Tuning a minibinder against a toprim domain

The target is a toprim domain-containing protein from Erysipelotrichales, and the sequence shown may be just one domain of it.

Target sequence: MKNNNSRTLHVFESTIDLLSYLTLEKRKDSIFHRDNYLSIDGATLIGKSITNSTLPVALDHFLNKNDIRTIKLHLDNDRAGKDTTKIIYHHLHEQYEIQDCSPKKYKDVNEQLVKTDVKNHQIRIQ

The starting design is a 94-residue minibinder: QHHFSFVFNPNNEDERKFIEAIVDFHEAAAKLKLLRRRKREENDEELEERIEEQKRLLKERFKEAEEQVSKNPSDGNEAAFALVEKLLRKILRQ

Predicted complex (target, then binder):
């Protein structure tokens, strides 16, 4: 049966993207909140060197308080989101399994939600 | 501009109820955006009645989210609800 003490963390660039992801998951399965979910409230470009970059504070704080093994990154499909993914990988890849789950066909997860034209977007009669 | 860091613990029933209410609001908002896009792109004026029905559903989901945050106030829940309120105001102006 299901273990409610998941060691998987999903990371999002914004709260809107986090909520969009959960909405997409609920369309697939009524049990849609199995893991841990965090928005980091922005993205950072790599300046002169990735070694001068820092881990997002919200992510660092969460990992210090929670038992996480796997980090799934759902950052935006643009330069800032890709740079933030590289920064997180640079700091954490030795300690955690890091998976890049950023949207491939859309700018972000919210765009995926609004523009997905599958049966999950059909209007239901109340 | 203020960004909100949201943390969700699936083992807490009160947090599950709150997040389910927020997700239901977000679903209703996404469906409204979809209906408006289809009306605009396909020039389908018959969608206006469905848009108005979806607006009423959206307001109902907002009220449900407001009830959940009132039952379980916290800095995180109030911040998430403030985002929901901002989204409602933005969507209803259209």
């Amino acid at each position: 049966m299901k273990n409610n003490n998941s060691r998987t963390l999903h990371v999002f660039e914004s709260t809107i993207d986090l909520l969009s992801y959960l909405t997409l998951e609920k369309r697939k399965d009524s049990i849609f909140h199995r893991d841990n979910y965090l928005s980091i409230d922005g993205a950072t470009l790599i300046g002169k060197s990735i070694t001068n970059s820092t881990l997002p504070v919200a992510l660092d704080h969460f990992l210090n308080k929670n038992d996480i093994r796997t980090i799934k990154l759902h950052l935006d499909n643009d330069r800032a989101g890709k740079d933030t993914t590289k920064i997180i990988y640079h700091h954490l890849h030795e300690q955690y399994e890091i998976q890049d789950c950023s949207p491939k066909k859309y700018k972000d997860v919210n765009e995926q939600l609004v523009k997905t034209d599958v049966k999950n977007h059909q209007i239901r009669i109340q | 501009q203020h960004h909100f860091s949201f943390v969700f613990n699936p083992n807490n029933e009160d947090e599950r109820k709150f997040i389910e209410a927020i997700v239901d609001f977000h679903e209703a908002a996404a469906k409204l955006k979809l209906l408006r896009r289809r009306k605009r792109e396909e020039n389908d004026e018959e969608l206006e009645e469905r848009i108005e029905e979806q607006k009423r559903l959206l307001k109902e989901r907002f009220k449900e989210a407001e009830e959940q945050v009132s039952k379980n106030p916290s800095d995180g829940n109030e911040a998430a609800f403030a985002l929901v309120e901002k989204l409602l105001r933005k969507i209803l102006r259209q």

The site includes the target's helical face from Thr15 to Arg27, the nearby Phe32 and His33, and a strand around Tyr37. The binder meets it mainly with its first strand and first helix. All structures and binding effects here are computed, and none is measured. Each mutant is built on and compared with the incumbent, the best design so far. Substitutions always refer to the binder.

1. Q: What does S5P+N11D do in the loops flanking the binder's strand? A: The modelled interaction is about unchanged, so the starting design stays. Pro5 packs against target Leu38 and Ala58, where serine only grazed target Ser39. However, Asp11 loosens the contact with target Asn4, and binder Phe4 leaves target Thr15, so gains and losses may cancel.

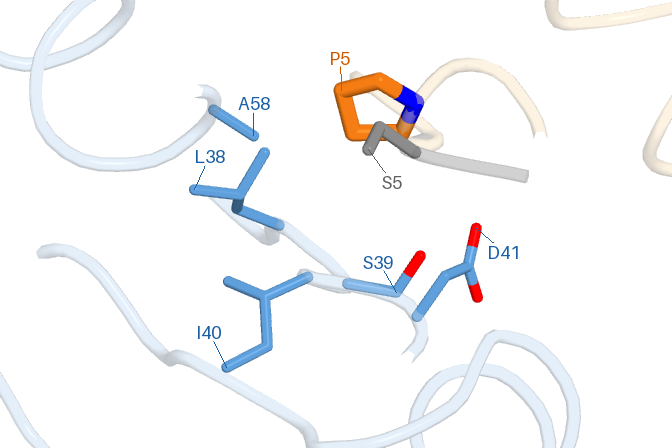
S5P near target Leu38, Ser39 and Ala58, with the old side chain gray, the new one orange and target residues blue. Each close-up shows one of several predicted models, with close polar atoms joined by dashes; the description keeps to bonds found in a majority of the models.

2. Q: How does V23F+R50V fare in the first and second helices? A: The modelled interaction gets much weaker, and no reliable pose emerges. Binder Val23 sat among target Leu22, Thr23, Lys26 and Phe32, whereas binder Arg50 had no steady partner. Crowding by the ring is a plausible cause, though untested alone.

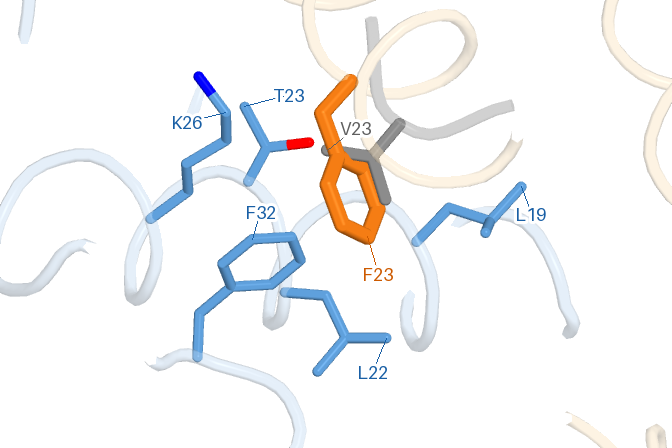
V23F among target Leu22, Thr23, Lys26 and Phe32.

3. Q: What follows from S5T+I22Y? A: The modelled interaction becomes far weaker, with no dependable placement of the binder. Its Ile22 lay against target Leu19, and tyrosine may be too bulky there, but the threonine could also contribute.

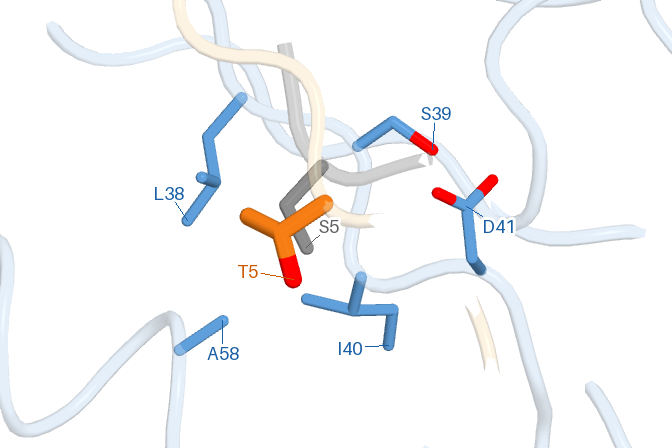
S5T near target Leu38, Ser39 and Ala58.

4. Q: What about V7E+I19L, in the strand and first helix? A: The modelled interaction gets stronger, and this mutant becomes the incumbent. Binder residue 19 moves from target Leu22 to Phe32 and His33, while Glu7 gives up valine's contact with target Phe62. Leucine's shape may suit the aromatic pair, although neither substitution is isolated.

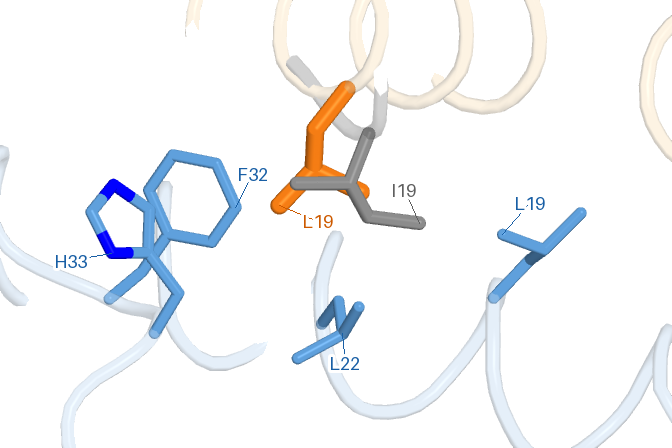
I19L beside target Leu22, Phe32 and His33.

5. Q: What happens with I22A+H26F, both in the first helix? A: The modelled interaction holds about level, and the incumbent stays. Binder Ala22 still reaches target Leu19. Binder Phe26 loses histidine's hydrogen bond to target Ser20 but packs on Ile16, Leu19 and Thr23. The pose shifts, and new packing may offset the lost bond.

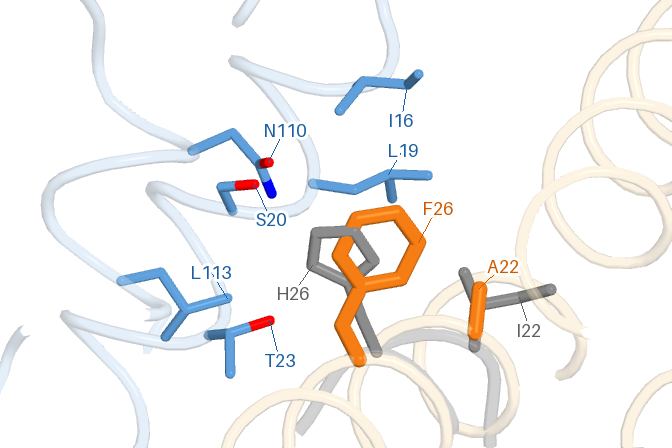
H26F and I22A near target Ile16, Leu19, Ser20 and Thr23.

6. Q: Does K33Q+R93A make a difference? A: Hardly any shows in the modelled interaction, so neither is kept. Binder Gln33 touches target Val114 as lysine did, and position 93 has no steady partner in either form. Neither positive charge appears essential.

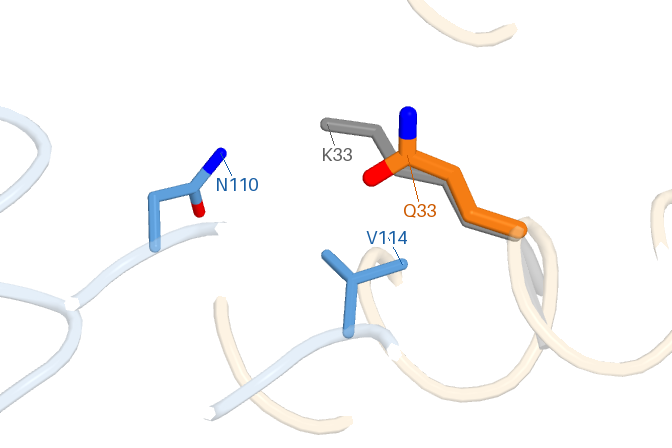
K33Q near target Asn110 and Val114.

7. Q: What is the effect of H26L+L83Q, in the first and third helices? A: A much weaker modelled interaction results. Binder Leu26 retains target Leu19 but cannot hydrogen bond to Ser20. Binder Gln83 retains target Ile16 but loses Thr15, and its polar amide probably suits this hydrophobic spot poorly. Either substitution could be responsible.

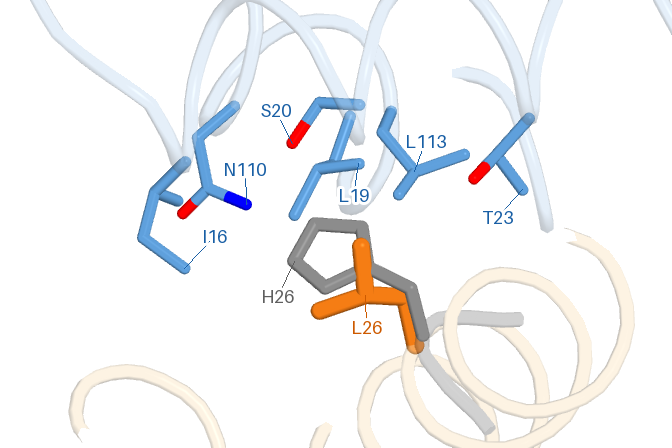
H26L near target Leu19 and Ser20.

8. Q: How does F6W+V23L compare? A: The modelled interaction is much the same, and the incumbent remains. Binder Trp6 reaches target Met1, where phenylalanine has no steady contact in this incumbent. Binder Leu23 keeps target Leu22, Lys26 and Phe32 and trades Thr23 for Leu19, suggesting room for a slightly larger aliphatic group.

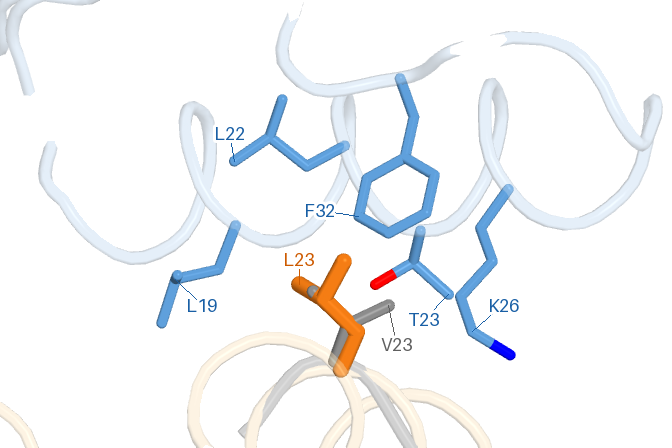
V23L among target Leu19, Leu22, Thr23, Lys26 and Phe32.

9. Q: What comes of N11W+L34E? A: The modelled interaction gets far weaker. Binder Trp11 gains target Asn4 and Asn5, but the pose shifts and binder Arg38 loses its salt bridge to target Asp117. Binder Leu34 brushed that aspartate, so a glutamate in its place may be repelled.

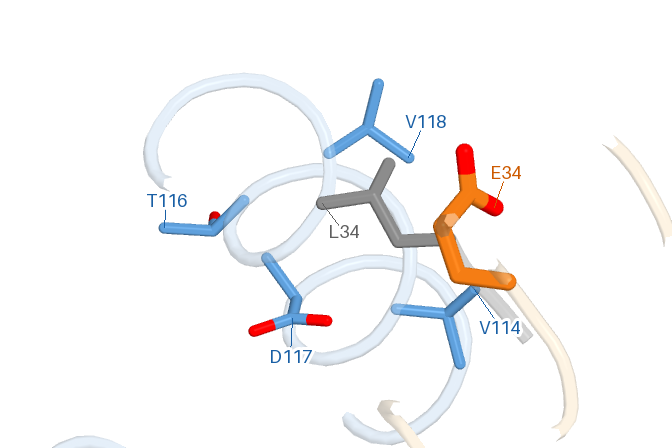
L34E near target Val114, Thr116, Asp117 and Val118.

10. Q: Where does H26M+L83Y lead? A: It leaves the modelled interaction roughly as it was and is not adopted. In a shifted pose, binder Met26 touches target Thr23 instead of Leu19 and Ser20, so the Ser20 hydrogen bond is not indispensable. Binder Tyr83 covers target Thr15 and Ile16 as leucine did, which points toward glutamine as a liability in mutant 7.

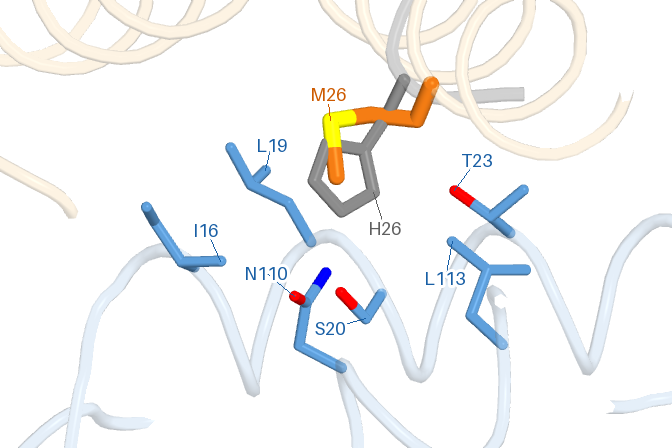
H26M near target Leu19, Ser20 and Thr23.

11. Q: What does V23I+R38E do along the first helix? A: The modelled interaction gets weaker. Binder Ile23 keeps most of valine's packing, losing target Lys26, and the pose shifts. Reversing the charge at binder position 38 removes the salt bridge to target Asp117 and offers nothing in return, making it the likelier cause.

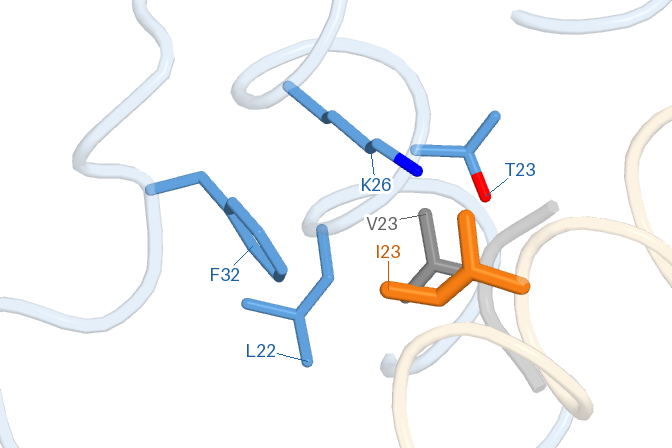
V23I among target Leu22, Thr23, Lys26 and Phe32.

12. Q: What happens with S5P+N9T? A: The modelled interaction grows stronger, and both substitutions enter the incumbent. Binder Pro5 packs on target Ala58 and binder Thr9 on target Phe62, where the old residues had no steady contact. The pose shifts, and the backbone of binder Phe6 hydrogen bonds with target Ser39. Proline brought no net gain in mutant 1, so threonine or the combination may be what counts.

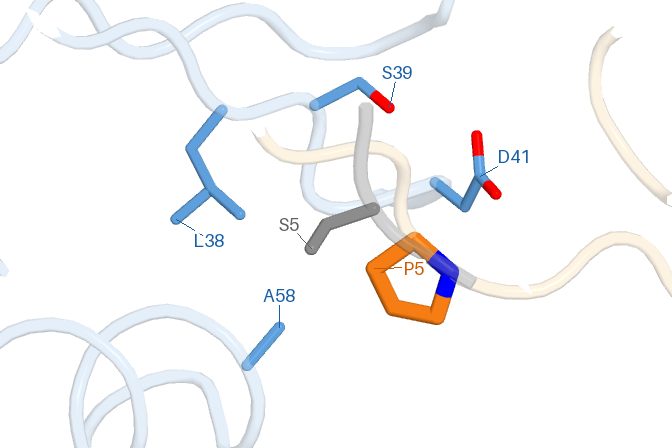
S5P near target Ser39 and Ala58.

13. Q: How does F8Y+H26F fare? A: The modelled interaction weakens. Binder Tyr8 keeps its grip on target His33 and Tyr37 and adds a hydrogen bond to His33, while binder Phe26 again exchanges the Ser20 bond for packing. Binder Glu20 loses its packing on target His33, and binder Glu27 its salt bridge to target Lys26. The added hydroxyl may disturb its neighbours.

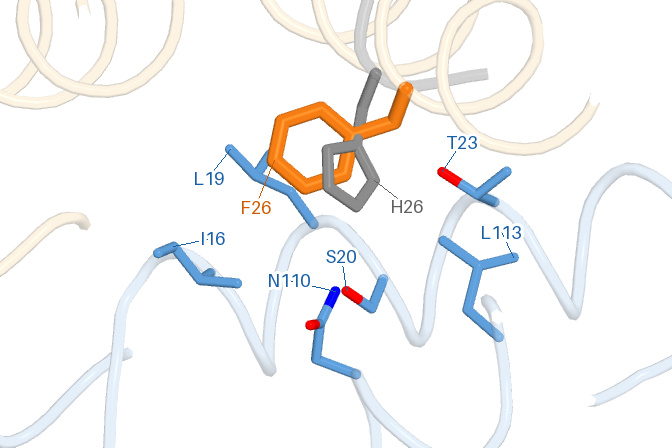
H26F near target Ile16, Leu19, Ser20 and Thr23.

14. Q: What about P5N+F8I? A: Here the modelled interaction is far weaker. Binder Asn5 keeps target Ala58 and hydrogen bonds to the backbone of target Ser39 and Ile40. Binder Ile8 holds target Tyr37 but no longer reaches His33. The new bonds apparently cannot make up for losing the aromatic ring, the rigid proline, or both.

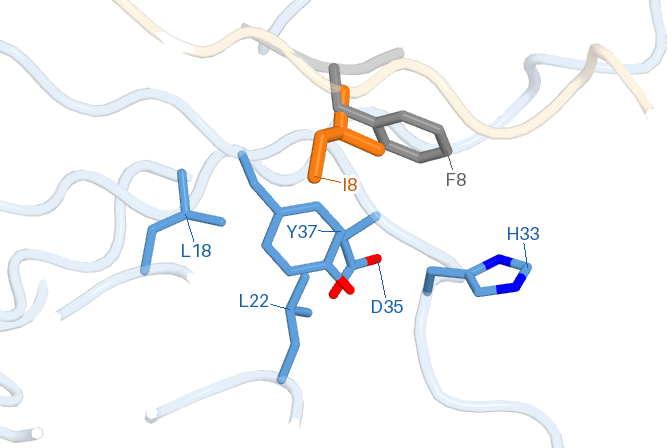
F8I near target His33 and Tyr37.

15. Q: What does P5Y+F6S do at the start of the strand? A: It makes the modelled interaction much weaker. Neither new residue has a steady contact, so packing on target Ala58 and Leu18 disappears, along with the backbone bonds to Ser39. In the shifted pose, binder Phe8 and Thr9 lose packing too, suggesting that the strand docks as a unit.

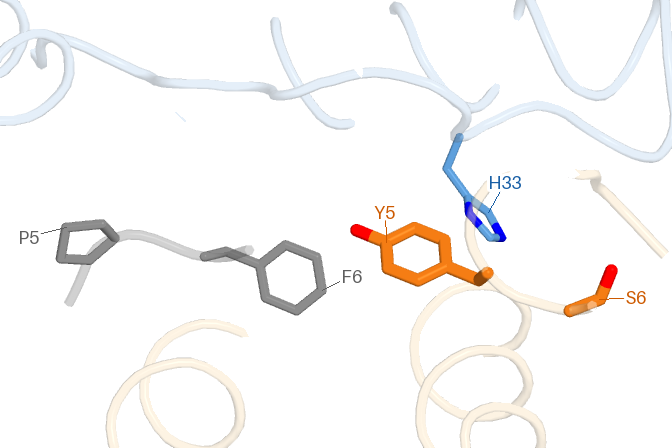
F6S and P5Y with target His33, the old binder laid onto the new pose.

16. Q: What results from F6N+V23W? A: The modelled interaction gets far weaker, and no trustworthy pose is found. Polar Asn6 replaces the binder ring that covered target Leu18, while bulky Trp23 replaces a valine fitted against target Leu22 and Phe32. Both echo earlier setbacks, and either might suffice.

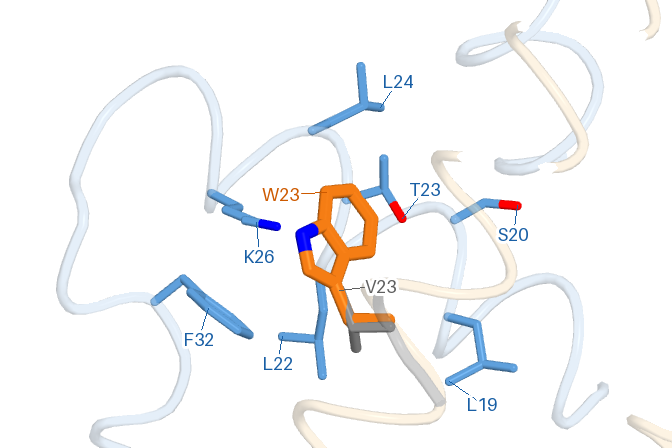
V23W near target Leu22 and Phe32, the mutant laid onto the earlier design's pose.

17. Q: How does F6L+F8V, within the strand, compare? A: The modelled interaction is weaker. Backbone bonds to target Ser39 and Tyr37 survive, and binder Leu6 packs on target Thr15 and Leu18. Binder Val8, like isoleucine before it, misses target His33, which also loses its hydrogen bond from binder Glu20. The smaller residue at position 8 is the likelier cause.

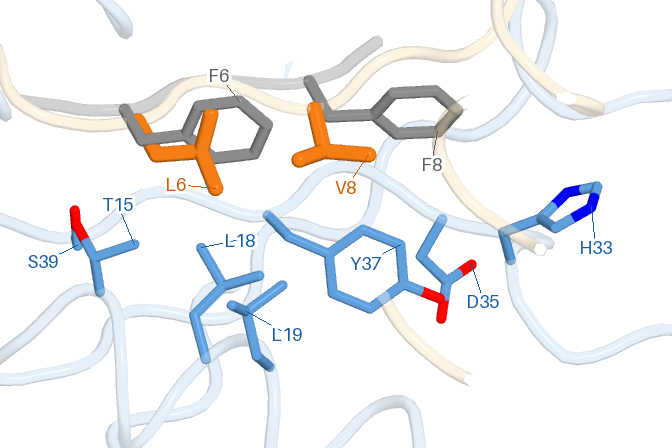
F6L and F8V near target Thr15, Leu18, His33, Tyr37 and Ser39.

18. Q: What does L35Y+R38F do in the first helix? A: The modelled interaction gets stronger, and the mutant becomes the incumbent. Binder Tyr35 packs on target His121, where leucine had no steady partner. Binder Phe38 gives up arginine's hydrogen bond to His121 and contact with Ile125, packing instead on target Val118, His121 and Gln122. Broad rings seem to suit this helix surface, though their shares cannot be separated.

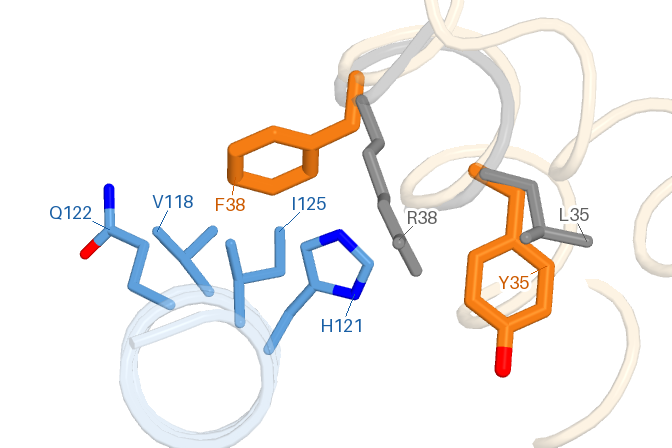
R38F and L35Y near target Val118, His121, Gln122 and Ile125.

Mutant 18 is the best design overall, carrying S5P+V7E+N9T+I19L+L35Y+R38F. Its modelled interaction is far stronger than the starting design's, and its interface is predicted with confidence.

Final sequence: QHHFPFEFTPNNEDERKFLEAIVDFHEAAAKLKLYRRFKREENDEELEERIEEQKRLLKERFKEAEEQVSKNPSDGNEAAFALVEKLLRKILRQ

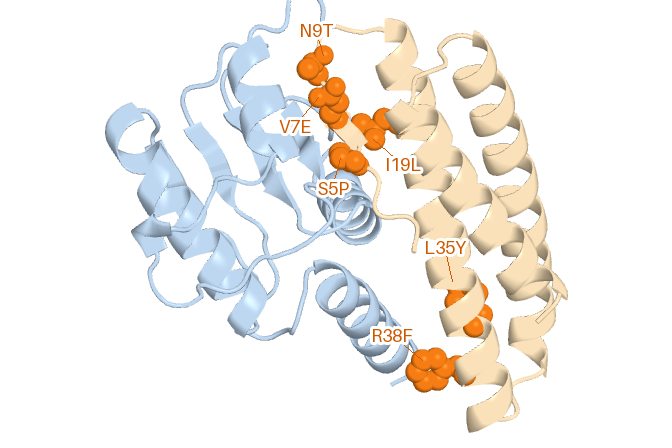
The final complex, with the target pale blue, the binder pale orange and side chains that differ from the start as orange spheres.

What does this target want? Since every mutant pairs substitutions, single-position preferences are inferences. The predictions favor a binder strand whose backbone pairs with target Tyr37 and Ser39. They favor a large hydrophobic residue at binder position 6, over target Leu18, and phenylalanine at 8, against target His33 and Tyr37, flanked by binder Pro5 and Thr9 on target Ala58 and Phe62.

In the binder's first helix, the predictions favor leucine at 19 and a modest aliphatic residue at 23, both against target Leu22, and aromatic rings at 35 and 38 around target His121. Binder Asp24 and Glu27 complement target Lys26 and Arg27. Histidine at binder position 26 bonds to target Ser20 but is sometimes replaceable, and position 83 appears to need a hydrophobic face for target Thr15 and Ile16.

The predictions disfavor large rings at binder positions 22 and 23, small polar residues at 6, smaller side chains at 8, and negative charge at 34 or 38, near target Asp117.